How does a small helical protein get a hold on a surface where greasy side chains, exposed backbone and charged groups lie side by side? That is the problem posed by this site, a set of strands and neighbouring loops on an acyl-ACP thioesterase family protein.

The target's sequence: MTSASTPAPTPAAQRPAPRPRDDYAVFRPITTRWADNDVYGHVNNVVYYSWFDTAVNAHLIDQGVLDIHTGETIGLVIETQCNYFAPLAFPQTVEAGIRVARLGGSSVRYEVGLFAQGEPLSAAAGHFIHVYVDRATRRPVPVPTALREVLQALVMP

The starting design, a 77-residue minibinder: SELKREAEEFIERIRRKVEAGYSDEDIRFEILDFLLQMMGEAGVFDDEALRMLFKIASVRVNIEEALEYIRRNFVDQ

Predicted complex (target, then binder):
């Protein structure tokens, strides 16, 4: 199967920088926890990756396109990256902005921005790549149609 | 074979996109996605293929190395 869309030429890569809220398609609140802070009073960077995972997967569950118990197609993460611009700390409220930057036949690049409540620029921003495989065989398979429709709604120009 | 033809056409398309100035990130995503497609269709999903996927995603191979992997495994076979 061949995708009809081809990425247009894009500008040269830029230095990582805080992202504005308008870069993201949807937002989900994240409640910080006492245990999220490290001994120095800020959220440990490992927690940020759990927030990326939680925000995206919760959105997909809410949209009815991810069944974690019985779905025959599963998404595996093959890369995660995050840049940090400002600290976050419990008890702040954090908001995760989500977009789909690239949607392939069997793969998806999600981009996530983490915002302290009320702040116009992200405290952190990153991405992760899902590849879709059959649960039983682990062979790559196309993104299921219903899931693709939900993901398409998150694609930003 | 049909897979060979697809791989040859893909390699040529990527080379044209490189010449046209498409971003490295966009090209790598296309290569990663195409490699996944070929692995699924050919039934090839071994450690070597997985390592190449990881290298493409993490920018540990250049585009020509990734295309050479595709050529060796799907064109020259």
């Amino acid at each position: 199967m061949t995708s009809a869309s081809t990425p247009a030429p894009t500008p040269a890569a830029q230095r990582p920088a805080p992202r504005p809220r308008d870069d993201y398609a949807v937002f989900r609140p994240i409640t910080t926890r006492w245990a999220d802070n490290d001994v120095y009073g800020h959220v440990n960077n490992v927690v940020y990756y759990s927030w990326f995972d939680t925000a995206v997967n919760a959105h997909l569950i809410d949209q009815g396109v991810l069944d974690i118990h019985t779905g025959e197609t599963i998404g595996l993460v093959i890369e995660t990256q995050c840049n940090y611009f400002a600290p976050l700390a419990f008890p702040q409220t954090v908001e995760a902005g989500i977009r789909v930057a690239r949607l392939g036949g069997s793969s998806v690049r999600y981009e996530v921005g983490l915002f302290a409540q009320g702040e116009p620029l992200s405290a952190a921003a990153g991405h992760f790549i899902h590849v879709y495989v059959d649960r039983a065989t682990r062979r790559p398979v196309p993104v299921p149609t219903a899931l693709r429709e939900v993901l398409q709604a998150l694609v930003m120009p | 074979s049909e897979l060979k033809r697809e791989a040859e056409e893909f390699i040529e398309r990527i080379r044209r996109k490189v010449e046209a100035g498409y971003s490295d990130e966009d090209i790598r995503f296309e290569i990663l996605d195409f490699l996944l497609q070929m692995m699924g269709e050919a039934g090839v999903f071994d450690d070597e293929a997985l390592r190449m996927l990881f290298k493409i995603a993490s920018v540990r191979v250049n585009i020509e190395e990734a295309l050479e992997y595709i050529r060796r495994n799907f064109v020259d076979q």

Every structure and every effect on binding described here comes from a computational prediction, not a measurement. Each round makes one mutation in the binder and compares that variant with the running best.

## Round 1: Phe54 to Lys

Phe54, in the binder's third helix, rests against the target's Ile78. Does changing it to Lys weaken or strengthen the grip?

It greatly strengthens the predicted grip, and Lys54 is carried forward. The lysine still lies against Ile78, and the binder's Glu25 now also leans on the target's Arg109. Lysine may suit a partly exposed spot, with its hydrocarbon stem touching the target and its charge in water, but the contacts hardly explain so large a gain.

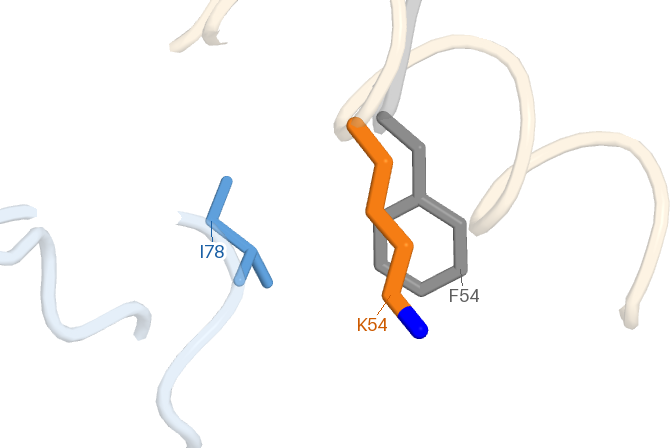
Phe54 to Lys beside the target's Ile78, with the old side chain gray, the new one orange and target residues blue. In every panel, a dashed line is a polar contact in that particular model; a bond that most other predictions lack is treated as absent in the text.

## Round 2: Glu25 to Tyr

Glu25, in the binder's second helix, lies against the target's Arg102 and Arg109 and forms salt bridges with both, close to the target's like-charged Glu111. Is the Tyr variant a poorer binder than the running best?

Yes, it is predicted to be poorer, and Glu25 stays. Tyrosine touches both arginines and hydrogen-bonds to Arg109, but the salt bridges are gone. From this round alone, either lost charge or added bulk could be responsible.

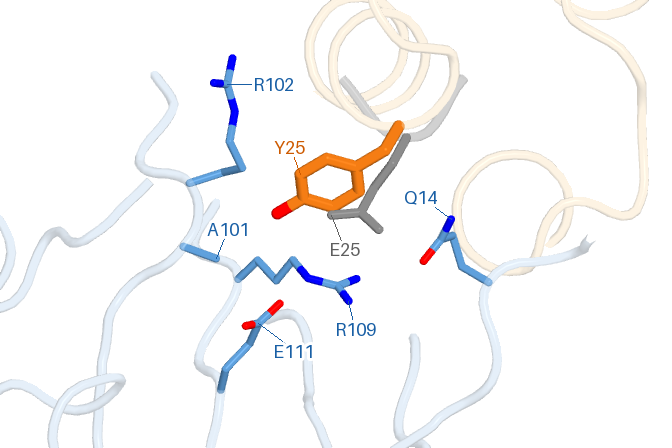
Glu25 to Tyr, with the target's Arg102, Arg109 and Glu111.

## Round 3: Leu32 to Val

The binder's Leu32, in the second helix, meets the target's Ile78. True or false: shortening it to Val would cost some binding.

False; predicted binding is retained, though without a gain Leu32 stays. Valine still reaches Ile78, while the binder's Glu25 loses touch with the target's Arg102. A smaller nonpolar side chain seems sufficient.

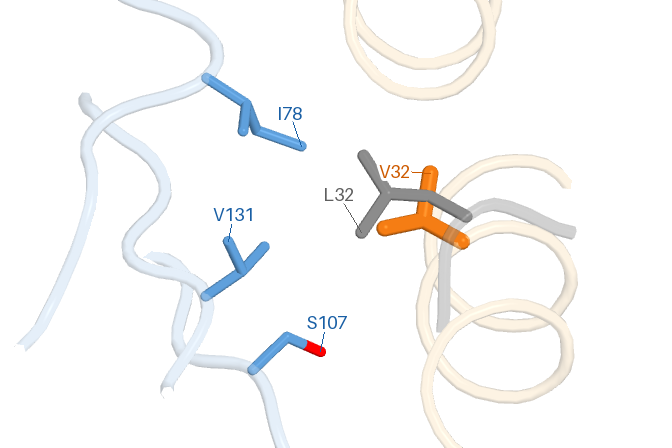
Leu32 to Val, with the target's Ile78, Ser107 and Val131.

## Round 4: Leu32 to Lys

Would changing that same leucine, next to the target's Ile78, to Lys hurt how the binder sticks?

Yes, it is predicted to hurt badly, so leucine remains. Lys32 leaves Ile78 for a salt bridge with the target's Glu79, and the binder shifts. Its Phe29 picks up the target's Ile129, while its Glu25 loses Arg102 and sits less snugly against Arg109. The new ion pair probably cannot repay the cost of putting a charge in a nonpolar spot.

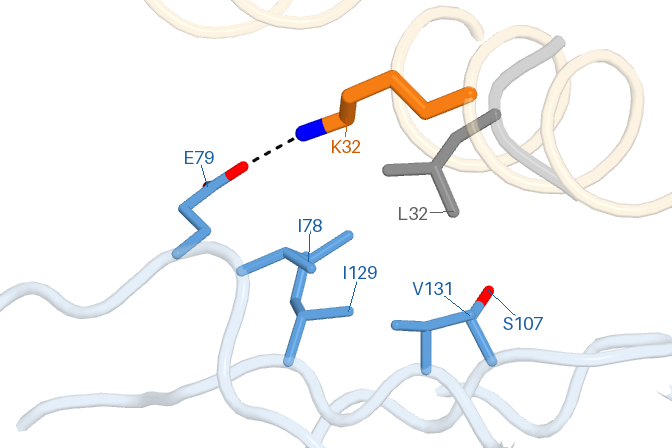
Leu32 to Lys, with the target's Ile78, Glu79 and Ile129.

## Round 5: Leu36 to Arg

Further along the binder's second helix, Leu36 nestles against the target's Ser106, Val131 and Pro140. Does Arg here weaken or strengthen the grip?

It sharply weakens the predicted grip and is dropped. The binder can no longer be placed reliably on the target, so there are no new contacts to read. A long, charged side chain plausibly fits poorly against valine and proline.

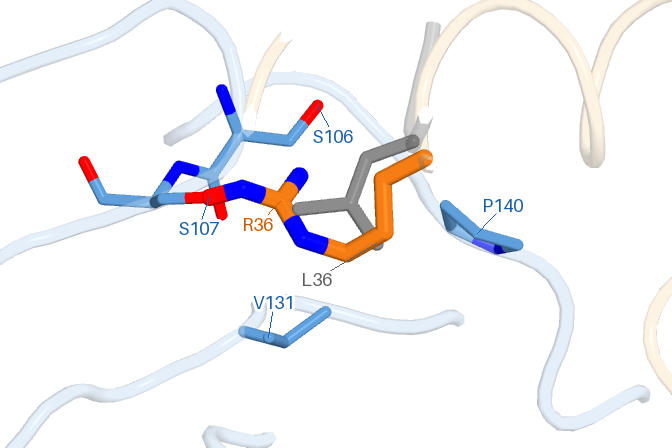
Leu36 to Arg, with the target's Ser106, Val131 and Pro140.

## Round 6: Glu25 to Trp

The binder's Glu25, paired with the target's Arg102 and Arg109, now becomes Trp. Is this variant a poorer binder than the running best?

Yes, the prediction is for poorer binding, and it is set aside. Tryptophan lies against the target's Arg109 and Ile129, giving up Arg102 and the salt bridges. Like tyrosine, it removes charge and adds a ring, so the two explanations remain tangled.

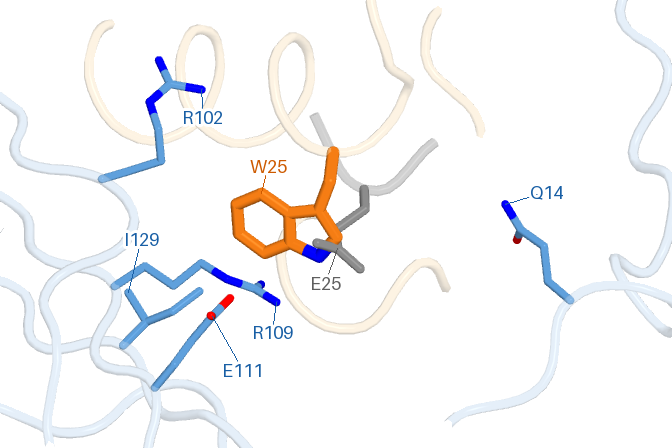
Glu25 to Trp, with the target's Arg102, Arg109 and Ile129.

## Round 7: Leu53 to Lys

Leu53, in the binder's third helix, only grazes the target's Ile78. True or false: Lys here would cost some binding.

True, much of the predicted binding is lost, and Leu53 is kept. No dependable arrangement of the complex emerges. So faint a contact does not explain the loss; perhaps the leucine helps hold the binder's own helices together.

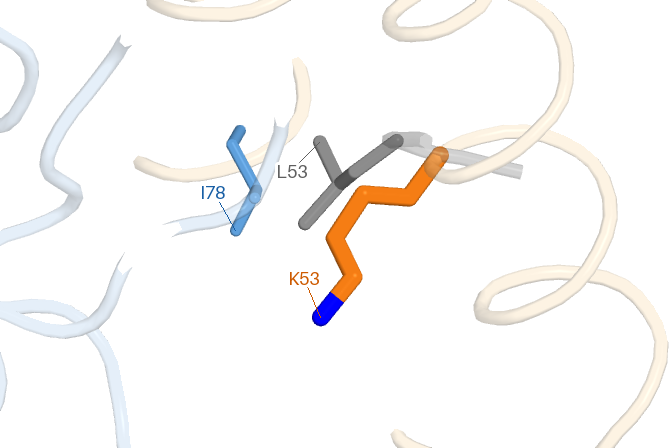
Leu53 to Lys, with the target's Ile78.

## Round 8: Glu2 to Ser

Glu2, in the binder's first helix, has no lasting contact with the target. Would changing it to Ser hurt how the binder sticks?

No, no real effect is expected, and the running best stands. Serine likewise stays clear of the target, which probably explains the indifference.

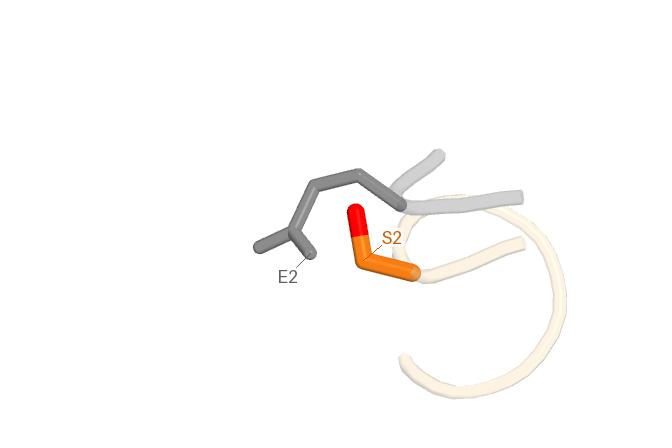
Glu2 to Ser, with no target residue near enough to draw.

## Round 9: Glu25 to Gln

Gln is about the size of the binder's Glu25 but lacks the charge that pairs with the target's Arg102 and Arg109. Does this mutation weaken or strengthen the grip?

Neither; the modelled grip is essentially unchanged, and Glu25 stays. Glutamine keeps only a contact with Arg109. The salt bridges therefore seem dispensable, perhaps because repulsion from the target's Glu111 offsets them, and bulk becomes the likelier trouble with Tyr and Trp.

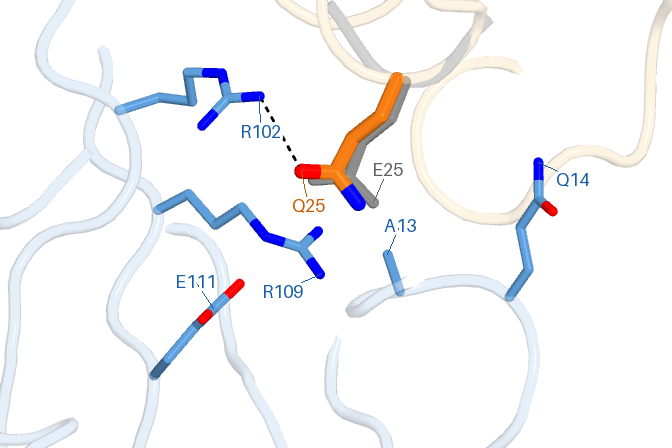
Glu25 to Gln, with the target's Arg102, Arg109 and Glu111.

## Round 10: Ser58 to Gly

Ser58, in the binder's third helix, brushes the target's Glu79. Is the Gly variant a poorer binder than the running best?

No, it is predicted to be equivalent, and it is not adopted. Glycine makes the same glancing contact, suggesting that the serine hydroxyl adds little.

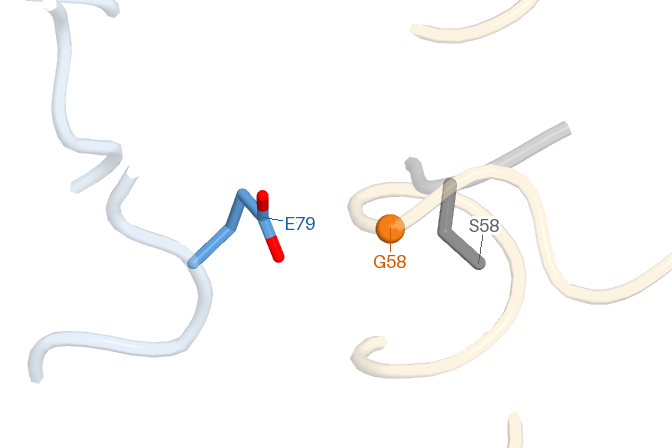
Ser58 to Gly, with the target's Glu79.

## Round 11: Leu36 to Ala

The binder's Leu36 touches the target's Ser106, Val131 and Pro140. True or false: trimming it to Ala would cost some binding.

False; predicted binding improves, and Ala36 joins Lys54 in the running best. Alanine lets go of Ser106 but keeps Val131 and Pro140. The binder's Asp33 now presses against the target's Ser107, and the binder's Phe45 reaches the target's Leu76. A small nonpolar residue may let the helix seat more closely, which would also fit arginine's poor showing.

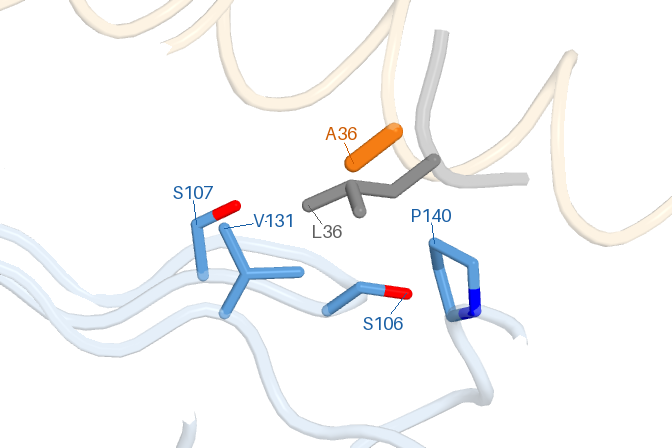
Leu36 to Ala, with the target's Ser106, Ser107, Val131 and Pro140.

## Round 12: Phe29 to Thr

Phe29, in the binder's second helix, spreads over the target's Arg102, Leu103, Gly104, Ser107, Val108 and Arg109. Would Thr here hurt how the binder sticks?

Yes, it is predicted to hurt severely, and Phe29 stays. Threonine reaches only Arg102, and the binder's Glu25 loses its hold on that arginine. A short, branched side chain apparently cannot cover the strands as a flat ring does.

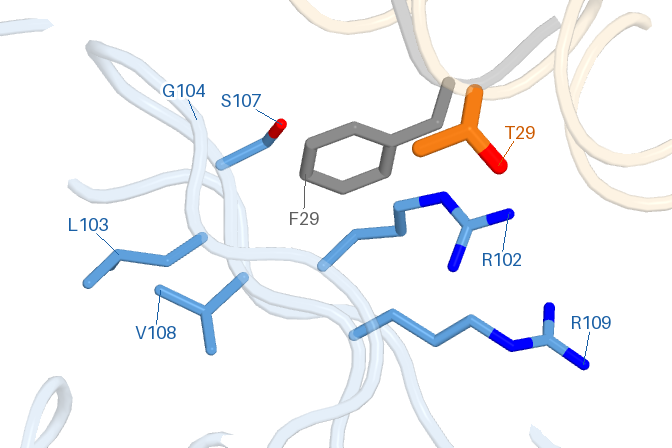
Phe29 to Thr, with the target's Arg102, Gly104, Ser107 and Arg109.

## Round 13: Ser23 to Leu

Ser23 sits in a binder loop with no consistent partner on the target. Does Leu here weaken or strengthen the grip?

Neither; the computed grip is much the same, so serine remains. Leucine finds no partner either, and its extra nonpolar surface presumably goes unused.

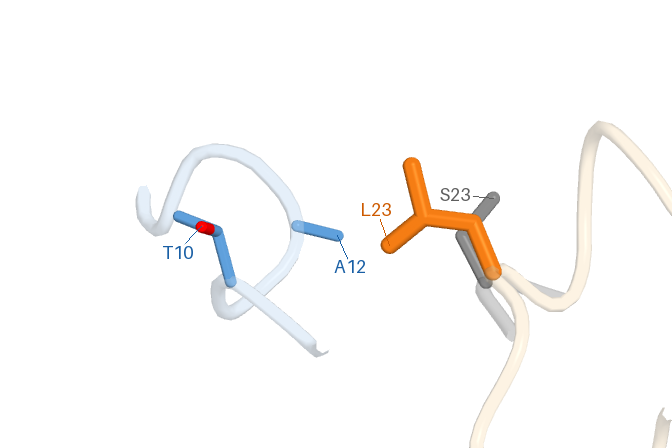
Ser23 to Leu, with the target's Thr10 and Ala12.

## Round 14: Asp33 to Thr

Asp33, in the binder's second helix, sits against the target's Gly104 and Ser107. It hydrogen-bonds to the backbone of Gly105, Ser106 and Ser107, and to the Ser107 side chain. Is the Thr variant a poorer binder than the running best?

Yes, it is predicted to be far poorer, and Asp33 is kept. Threonine preserves the packing and the bond to the Ser107 side chain but loses the backbone bonds. Those likely matter most, as a carboxylate can accept bonds from several backbone NH groups in a way that a lone hydroxyl cannot.

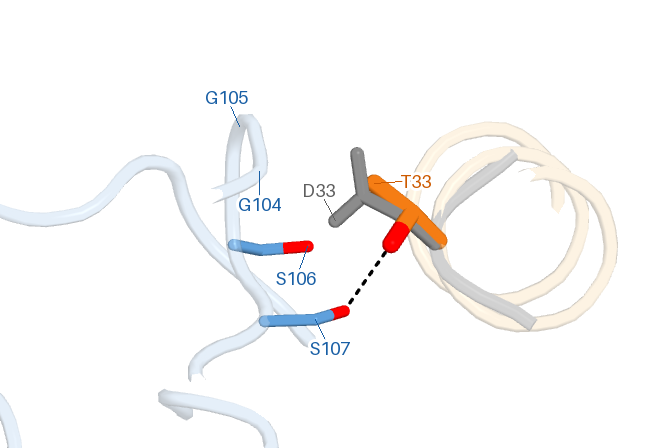
Asp33 to Thr, with the target's Gly104, Gly105, Ser106 and Ser107.

## Round 15: Gln37 to Thr

One helical turn on, the binder's Gln37 skims the target's Gly105 and Ser106. True or false: Thr here would cost some binding.

False; binding is expected to hold about level, and Gln37 stays. Threonine gains a hydrogen bond to Ser106, but this may merely replace a bond to water.

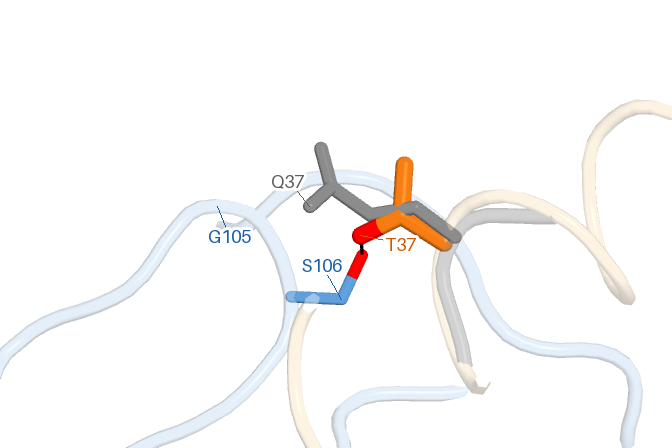
Gln37 to Thr, with the target's Gly105 and Ser106.

## Round 16: Ser23 to Asn

The binder's loop residue Ser23, which has no regular target contact, now becomes Asn. Would that hurt how the binder sticks?

No, the prediction shows no real effect, and the running best is unchanged. Asparagine does not engage the target either, and the binder's Glu25 eases off the target's Arg102 at no apparent cost.

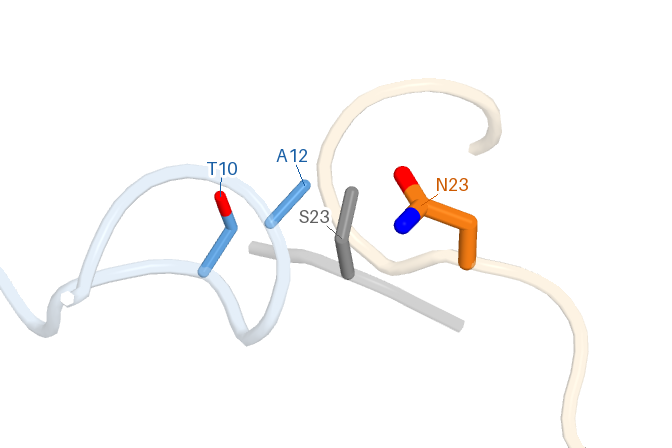
Ser23 to Asn, with the target's Thr10 and Ala12.

## Round 17: Tyr22 to Val

Tyr22, in the same binder loop, also lacks a persistent target contact. Is the Val variant a poorer binder than the running best?

No, it is modelled as equivalent, and Tyr22 stays. Valine forms no lasting contact, suggesting that this loop lies outside the working interface.

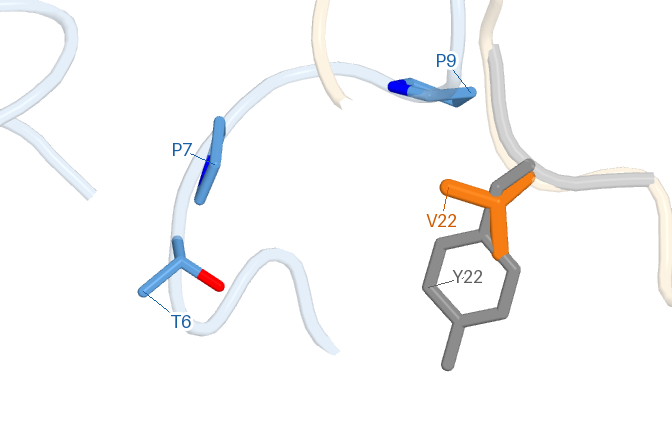
Tyr22 to Val, with the target's Thr6, Pro7 and Pro9.

## What the target asks of a binder

The overall best is the round 11 design, which carries Phe54 to Lys and Leu36 to Ala and is predicted to bind far better than the start.

Its sequence: SELKREAEEFIERIRRKVEAGYSDEDIRFEILDFLAQMMGEAGVFDDEALRMLKKIASVRVNIEEALEYIRRNFVDQ

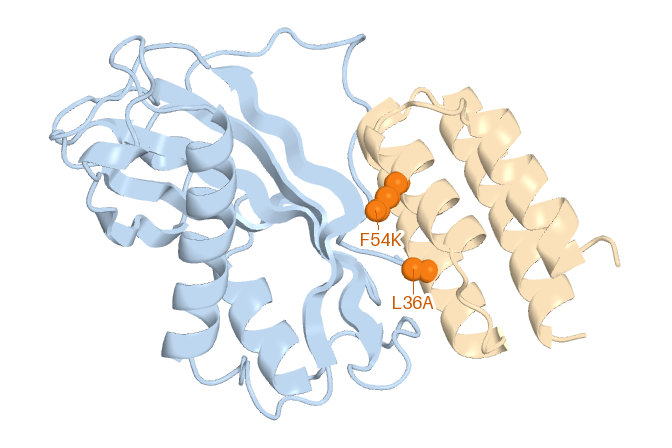
The whole final complex, with the target pale blue, the binder pale orange and the side chains that differ from the start as orange spheres.

The predictions favor an interface carried by the binder's second helix. Phe29 lays a broad ring across the target's strands around Arg102 and Arg109, and Asp33 offers a carboxylate to the target's backbone from Gly105 to Ser107. Threonine is a poor substitute for either.

On the same helix, they favor a small nonpolar residue at 36, facing the target's Val131 and Pro140, and Leu or Val at 32, near the target's Ile78 and, in the final model, touching its Ile129. Binder position 25 accepts Glu or Gln. In the third helix, Leu is preferred to Lys at 53, but Lys to Phe at 54, although both end up against the target's Ile78. The mutations tried at binder positions 2, 22, 23, 37 and 58 make little difference.

For predicted binding, the things to avoid are aromatic bulk at binder position 25 and a long, positively charged side chain at 32, 36 or 53.